# Reading a Nanobody Interface, One Replacement at a Time

How does a small binder hold a surface that is part grease, part charge and part bare backbone? The target here is a putative repeat protein of the TIGR01451 family from Povalibacter, and the sequence shown may be only one of its domains. Its site combines a loop of mostly small residues, running from Val103 to Thr112, with strands that display Phe163, Arg165 and Arg167. Met108 and Leu61 add greasy spots, while Glu47 and Asp113 bring negative charge. A binder must match each patch without crowding its neighbours.

Target sequence: MKSRATSDERRAVSQKGLMAAVTLGLCLSASARAQNCIELTTTAESEQQYVNEQGKKATRLVPLDKPVPGSEVVWTITAKNTCAKAVEHVVIANPVPEHMTYVASSAMGTGTDITYSVDGKEFKAAAALTSTHDGAVQPAKPDEYRAVRWSYAASFAPGSTAFVRYRARVD

The binder is a nanobody, numbered sequentially along its chain.

Starting nanobody: QVQLQESGGGLVQPGGSLRLSCAASGSSISSYSMGWYRQAPGKQRELVAAIDDDGNIYYADSVKGRFTISRDNAKNTVYLQMNSLKPEDTAVYYCTAQNLDEGLSYWGQGTQVTVSS

Predicted complex (target, then binder):
């Protein structure tokens, strides 16, 4: 089962440094980002510690309010298929915003496989991702990640959702 | 590599309840995002609920208010409490775990839930 990937996406879409774009990689109907019926919601939140009803410390997500350097932001992307047909091979990609640093091991998208990029162009699994320092190629560190991509093996039936999340810290 | 085994499926009447369990082995789930997917006959697999390693939860709109996901890291187990079951909840339910360091997802073999008179 190969990804039949979205090699047809080599056209102009990515020429201009399109950032924060959600790219749906469709092997069957490759027009994912162009479809008005795929609804994307991106939210920025922070963790708040509180004491729950059992008297124990707990955390919850609250709307982001006035982040400062060192603040950790939780980015959540929900994609809902409002099309009449199932959408195959959904891929969600999101750049780490400028002036923010990826928090290691924070990306999640239950039911997806996650790949990462240090340049926003080449995506690989964490174990295979490299970067170059002083001419030497070495394993990339999570604080070098500049984009995260989630790939769903399952299709999105009409009315279904995808939910993905990662954290980044304000520089 | 984590292995997942679902249990607790069965036949139940509309309005009834079931609790699914997903026992993990081979790794602690404490560093995993956990979730439940379901697949009805002739349909594609769809997300039902997810819970991350910090306990933050997501539900599909179709199950909000009726289903509750929870995790017990000490028992290495994830649960799905399903209340007010409807015939359209009939499906094979799959547990999934995502290793947050690698970004890879692992799947159980599924447990059948049938809601029928």
């Amino acid at each position: 089962m190969k990804s039949r990937a979205t090699s047809d996406e080599r056209r102009a879409v990515s020429q201009k440094g399109l950032m924060a774009a959600v790219t749906l990689g469709l092997c069957l109907s490759a027009s994912a980002r162009a479809q008005n019926c795929i609804e994307l919601t991106t939210t920025a939140e922070s963790e708040q510690q509180y004491v729950n009803e059992q008297g124990k410390k707990a955390t919850r997500l609250v709307p982001l309010d006035k982040p400062v350097p060192g603040s950790e932001v939780v980015w959540t992307i929900t994609a809902k298929n409002t099309c009449a047909k199932a959408v195959e091979h959904v891929v969600i990609a999101n750049p780490v915003p400028e002036h923010m640093t990826y928090v290691a091991s924070s990306a999640m998208g239950t039911g997806t496989d996650i790949t990462y990029s240090v340049d926003g162009k080449e995506f690989k699994a964490a174990a295979a991702l490299t970067s170059t320092h002083d001419g030497a190629v070495q394993p990339a560190k999570p604080d070098e990640y500049r984009a995260v991509r989630w790939s769903y093996a399952a299709s999105f039936a009409p009315g279904s959702t995808a939910f993905v999340r990662y954290r980044a810290r304000v520089d | 590599q984590v292995q997942l085994q679902e249990s607790g499926g069965g036949l139940v009447q509309p309005g009834g309840s079931l609790r699914l369990s997903c026992a993990a082995s081979g790794s602690s789930i404490s560093s995993y995002s956990m979730g439940w997917y379901r697949q009805a006959p002739g349909k594609q697999r769809e997300l039902v609920a997810a819970i991350d390693d910090d306990g933050n939860i997501y539900y599909a709109d179709s199950v909000k208010g009726r289903f509750t996901i929870s995790r017990d890291n000490a028992k290495n187990t994830v649960y799905l409490q399903m209340n007010s079951l409807k015939p359209e909840d009939t499906a094979v339910y799959y547990c999934t775990a995502q290793n947050l360091d690698e970004g890879l997802s692992y799947w159980g073999q599924g447990t059948q839930v049938t809601v029928s008179s």

Nothing here is measured: the structures are computed, and each change in binding reflects how a structure prediction model rates that variant's interface. Every step tries one replacement on the baseline, the best design so far.

## p.Asp101Tyr

Q: Binder Asp101, in CDR3, hydrogen-bonds to target Ser105. What happens when this short acid becomes a large aromatic residue?

A: The replacement is predicted to weaken binding, so the baseline keeps Asp101. Tyr101 still lies against target Ser105, but the hydrogen bond is gone. Binder Asp52 gains a contact with target Met108, which does not make up the difference. A likely reason is that a bulky ring suits this small polar spot less well than a compact acid.

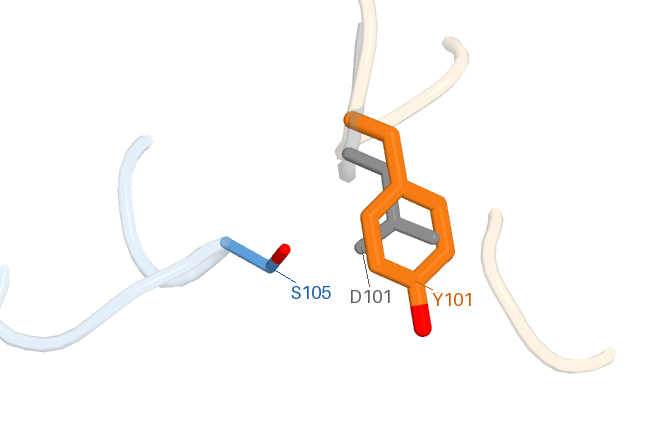
Close-up of p.Asp101Tyr with target Ser105, showing the old side chain in gray, the new one in orange and the target residue in blue. The close-ups each come from a single predicted structure, whose polar contacts are dashed; only those that persist from model to model count as bonds in the text.

## p.Asp54Tyr

Q: Binder Asp54, in CDR2, forms a salt bridge with target Arg167 but also sits near target Glu47, which carries the same negative charge. What does an uncharged aromatic residue do here?

A: This variant ranks higher than the baseline, and Tyr54 is carried forward. The new side chain rests against target Arg167, so that contact survives in another form. The gain probably comes from removing the repulsion with Glu47 while an aromatic ring still makes a good partner for arginine.

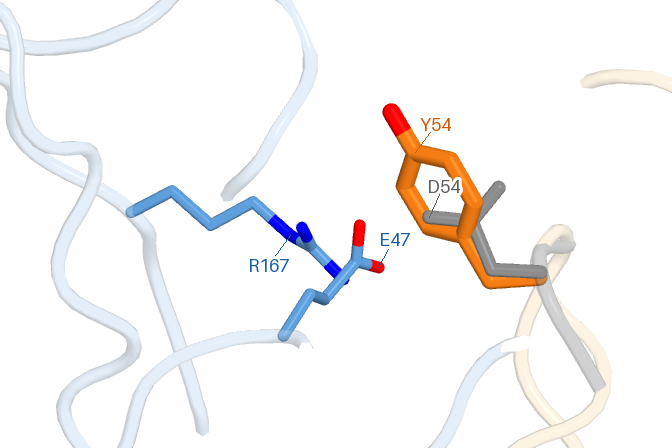
Close-up of p.Asp54Tyr with target Glu47 and Arg167.

## p.Gly35Ser

Q: Binder Gly35, in CDR1, makes only slight contact with target Thr110. Does adding a small hydroxyl-bearing side chain matter?

A: The predicted effect is strongly negative, and Gly35 stays. The model no longer settles on a dependable placement for the residue, so there are no new contacts to interpret. Perhaps there is no room for even a small side chain, though the contacts cannot confirm it.

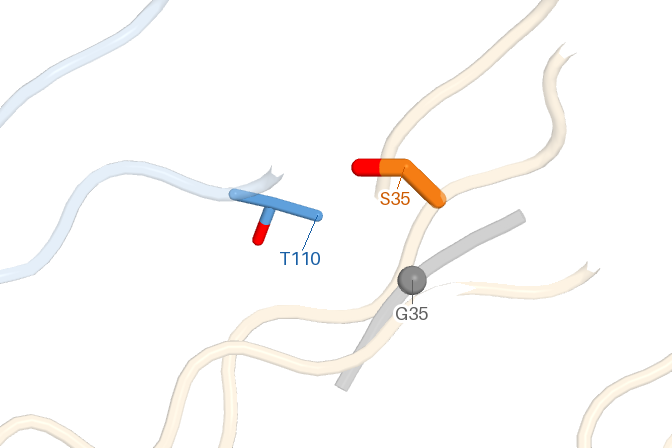
Close-up of p.Gly35Ser with target Thr110.

## p.Asp101Glu

Q: Back to binder Asp101 and its hydrogen bond to target Ser105. What if the acid is kept but made slightly longer?

A: Predicted affinity is about level with the baseline, which is left unchanged. Glu101 loses the hydrogen bond and only grazes target Ser105, Tyr116 and Ala126. Since that loss costs little here, it cannot by itself explain the poor showing of tyrosine; glutamate's retained charge and smaller size may be what make it tolerable.

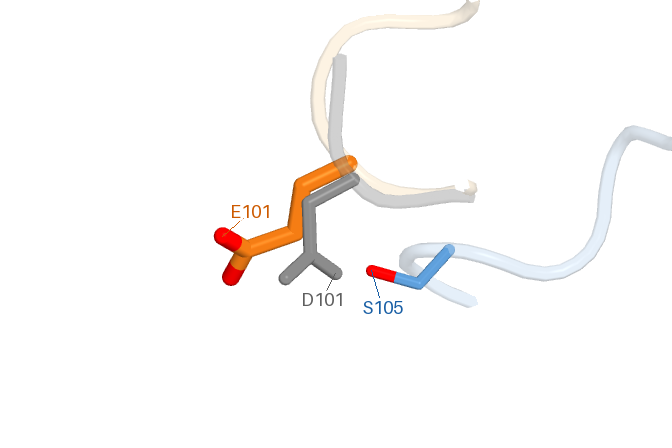
Close-up of p.Asp101Glu with target Ser105.

## p.Leu104Ser

Q: Binder Leu104, in CDR3, lies against target Asp113. What follows when this greasy side chain is cut down to a small polar one?

A: The variant is expected to be a weaker binder, so Leu104 remains. Ser104 has only a faint contact with target Asp113. The simplest inference is lost bulk: serine is too small to cover the surface that leucine covered.

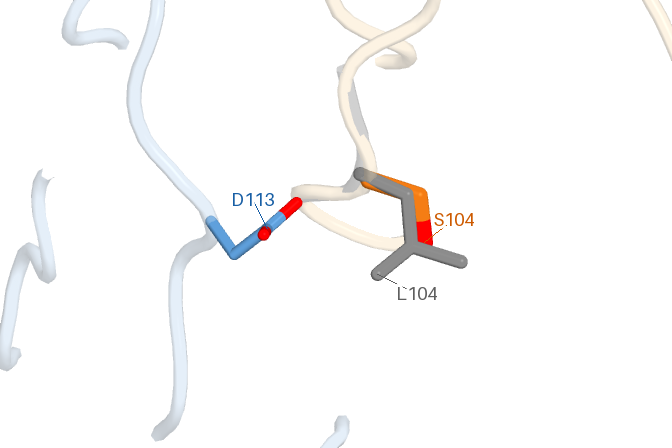
Close-up of p.Leu104Ser with target Asp113.

## p.Tyr58Asp

Q: In the current baseline, binder Tyr58, in CDR2, lies against target Thr161 and Phe163, and its side chain hydrogen-bonds to the backbone of Thr161. Can a small acid replace all that?

A: Predicted affinity is higher, and Asp58 joins Tyr54 in the baseline. Asp58 gives up Thr161 but keeps touching target Phe163 and forms a salt bridge with target Arg165. Elsewhere, binder Leu47 now meets Phe163, Asp52 meets Met108, and Asp61 pairs with target Lys80. The new charge pairing with Arg165 is a plausible source of the gain.

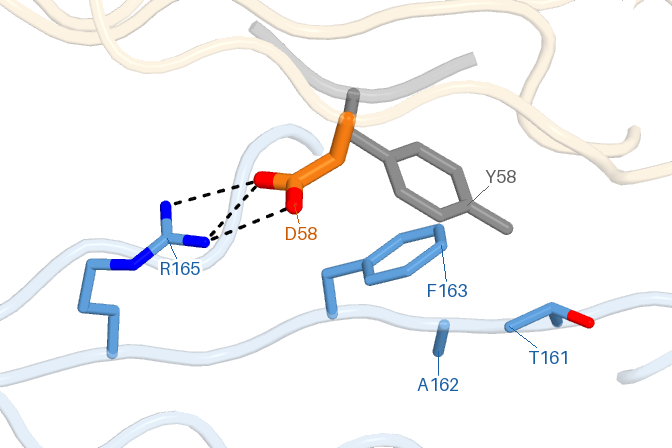
Close-up of p.Tyr58Asp with target Thr161, Ala162, Phe163 and Arg165.

## p.Leu100Ser

Q: Binder Leu100, in CDR3, rests on target Ser105 and Met108. What does a small polar side chain do in its place?

A: This replacement is predicted to strengthen binding, and Ser100 enters the baseline with Tyr54 and Asp58. Its side chain hydrogen-bonds to the backbone of target Ser105, its own backbone hydrogen-bonds to target Tyr116, and it touches target Ser105 and Ala107.

Other contacts shift too. Binder Tyr54 reaches target Ser106, Asp101 touches target Ser105, and the side chain of binder Ser105 bonds to the backbone of target Gly111. In exchange, binder Ser33 loses Met108 and Thr110, and Leu104 loses its packing against Asp113. A small polar residue probably suits this polar stretch of loop better than leucine does.

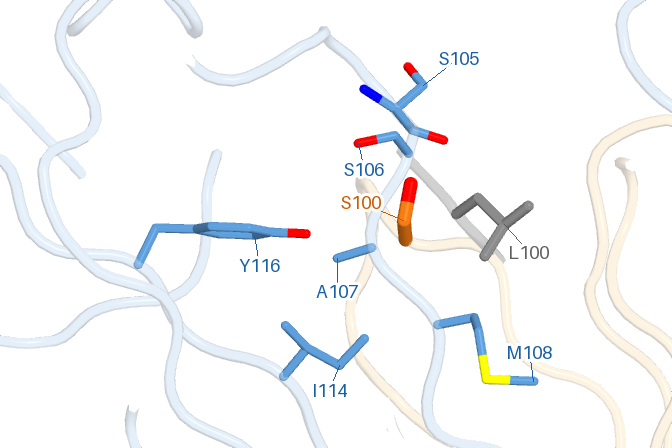
Close-up of p.Leu100Ser with target Ser105, Ser106, Ala107, Met108, Ile114 and Tyr116.

## p.Ser30Asn

Q: Binder Ser30, in CDR1, has no lasting contact with the target. Does a larger polar side chain find one?

A: The variant ranks level with the baseline, which keeps Ser30. Asn30 makes no lasting contact either, which fits a position outside the working interface.

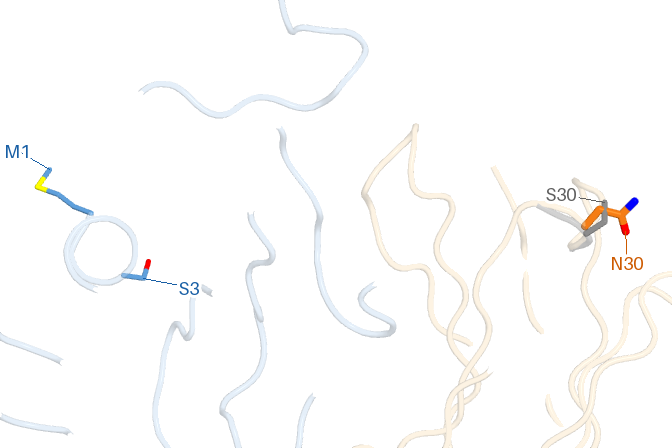
Close-up of p.Ser30Asn with target Met1 and Ser3.

## p.Ser31Tyr

Q: Next door in CDR1, binder Ser31 also lacks a steady partner. Is a big aromatic side chain enough to reach the target?

A: No real change in binding is predicted, and Ser31 stays. Tyr31 finds no steady partner, so its extra size appears to be neither useful nor harmful here.

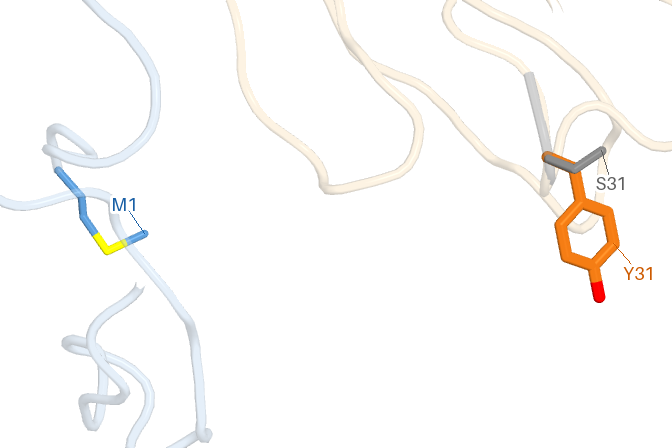
Close-up of p.Ser31Tyr with target Met1.

## p.Leu104Arg

Q: In the present baseline, binder Leu104 has only light contact with target Thr112 and Asp113. Would a positive charge draw in that aspartate?

A: The predicted effect is neutral, and Leu104 is retained. Arg104 touches the same two residues just as lightly and forms no salt bridge. Opposite charge alone, it seems, does not secure a pairing.

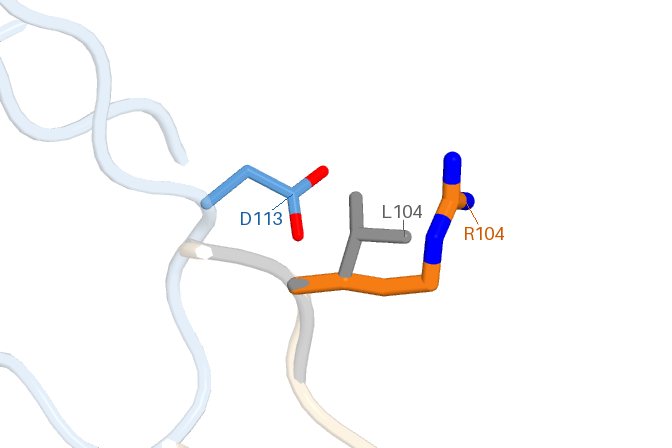
Close-up of p.Leu104Arg with target Asp113.

## p.Gly55Leu

Q: Binder Gly55, in CDR2, has no stable contact with the target. What does a greasy side chain add?

A: The variant is expected to bind about as well as the baseline, so Gly55 stays. Leu55 gains no stable contact, and a side chain that meets nothing has little to contribute.

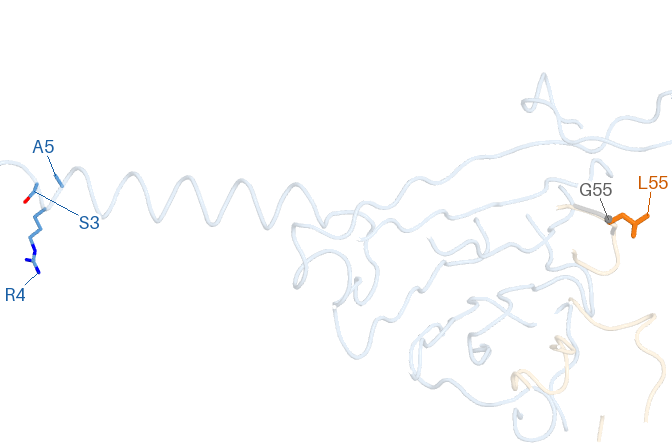
Close-up of p.Gly55Leu with target Ser3, Arg4 and Ala5.

## p.Leu104Phe

Q: Binder Leu104 still only skims target Thr112 and Asp113. Does an aromatic ring hold on any better?

A: Predicted affinity barely moves, and leucine is kept. Phe104 skims the same pair, while binder Asp101 loses its packing against target Ser105. As with arginine, a large side chain is tolerated here but earns nothing extra.

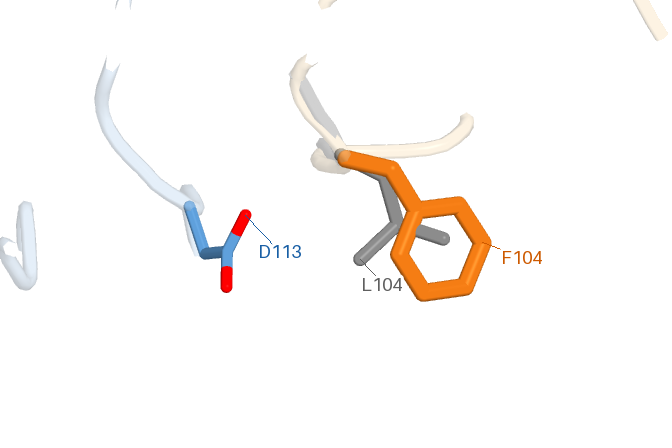
Close-up of p.Leu104Phe with target Asp113.

## p.Gln98Trp

Q: Binder Gln98, in CDR3, hydrogen-bonds through its side chain to the backbone of target Gly109 and Thr112 and to the side chain of Thr112. It also lies against Gly109 and Ile114. Can a large aromatic residue take over?

A: The variant ranks far lower, and Gln98 stays. The model gives no reliable placement for Trp98, so the new contacts cannot be read. Tryptophan is bulkier and cannot replace glutamine's amide, which probably explains much of the loss.

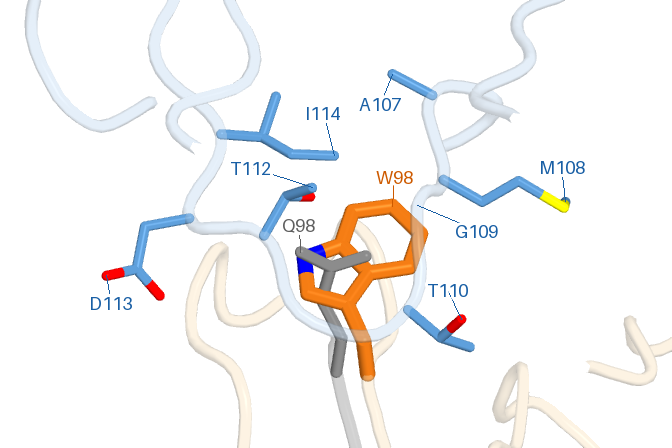
Close-up of p.Gln98Trp with target Ala107, Met108, Gly109, Thr110, Thr112, Asp113 and Ile114.

## p.Gly103Trp

Q: Binder Gly103, in CDR3, pairs backbone to backbone with target Ile114. What happens when the smallest residue becomes the largest?

A: The replacement is predicted to weaken binding, and the baseline keeps Gly103. Trp103 touches target Ala125, but the backbone pairing with Ile114 is lost. Binder Ser33 regains Met108, while binder Ser100 loses its packing on target Ser105 and binder Ser105 loses Gly111. The likely cause is bulk that disturbs a close backbone contact.

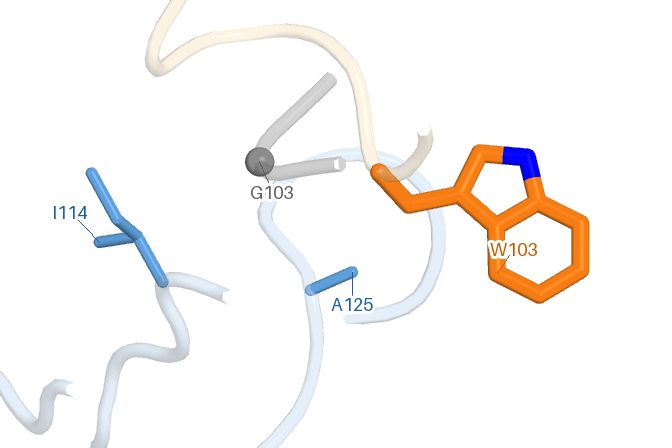
Close-up of p.Gly103Trp with target Ile114 and Ala125.

## p.Ser30Asp

Q: Binder Ser30 returns, still without a steady partner. Does a negative charge change anything?

A: The variant ranks on a par with the baseline, which is unchanged. Asp30 finds no steady partner, although binder Thr96 now touches target Thr110. As with asparagine, a new side chain that does not engage the target has little effect.

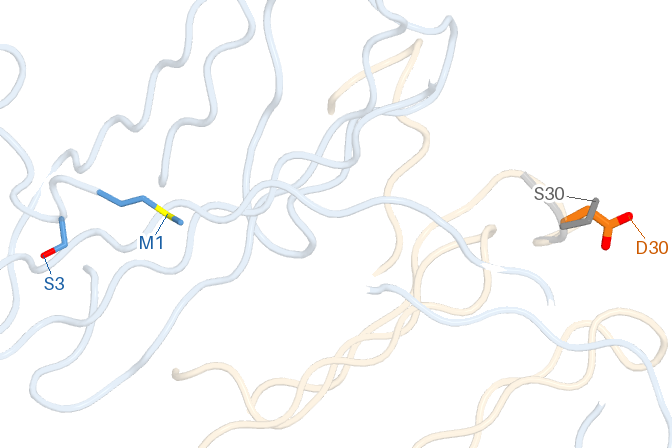
Close-up of p.Ser30Asp with target Met1 and Ser3.

## The design that emerges

The best design carries p.Asp54Tyr/p.Tyr58Asp/p.Leu100Ser and is predicted to bind far more strongly than the starting nanobody.

Final nanobody: QVQLQESGGGLVQPGGSLRLSCAASGSSISSYSMGWYRQAPGKQRELVAAIDDYGNIDYADSVKGRFTISRDNAKNTVYLQMNSLKPEDTAVYYCTAQNSDEGLSYWGQGTQVTVSS

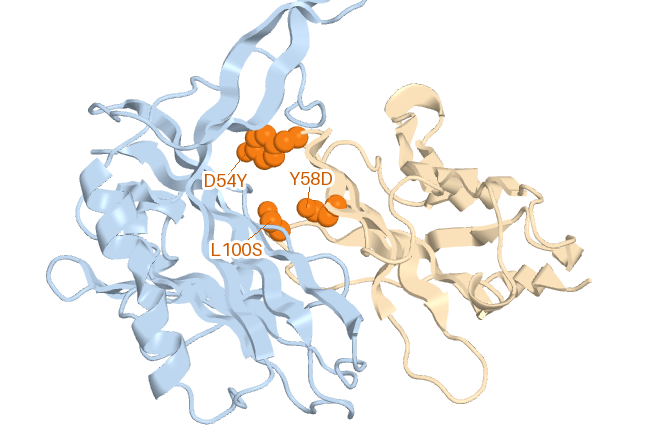
The whole final complex, with the target in pale blue, the binder in pale orange and the side chains that differ from the start as orange spheres.

## What this target wants from a binder

The predictions favor matching each patch with its own chemistry. Near target Arg165, an acid at binder position 58 does better than tyrosine, and in the final model Asp52 pairs with the same arginine. Near Arg167, position 54 favors an aromatic side chain over an acid, plausibly because Glu47 is close by. A positive patch does not always call for a negative charge.

Along the target's loop, small and polar wins. Serine is preferred to leucine at position 100, and Gln98, with its several hydrogen bonds, is best left alone. At position 101 a short acid is a sound choice; glutamate is about equal, but tyrosine is worse.

Bulk is the main thing to avoid where the chains run close. Gly103 should stay small to keep its backbone pairing with Ile114, and Gly35 did not tolerate even serine, for reasons the contacts leave open. Position 104 seems to need some size, since serine weakened an earlier baseline, whereas arginine and phenylalanine matched leucine in a later one.

Positions 30, 31 and 55 have no steady contact with the target, and the replacements tried there changed little. Effort is better spent where the binder already meets the target.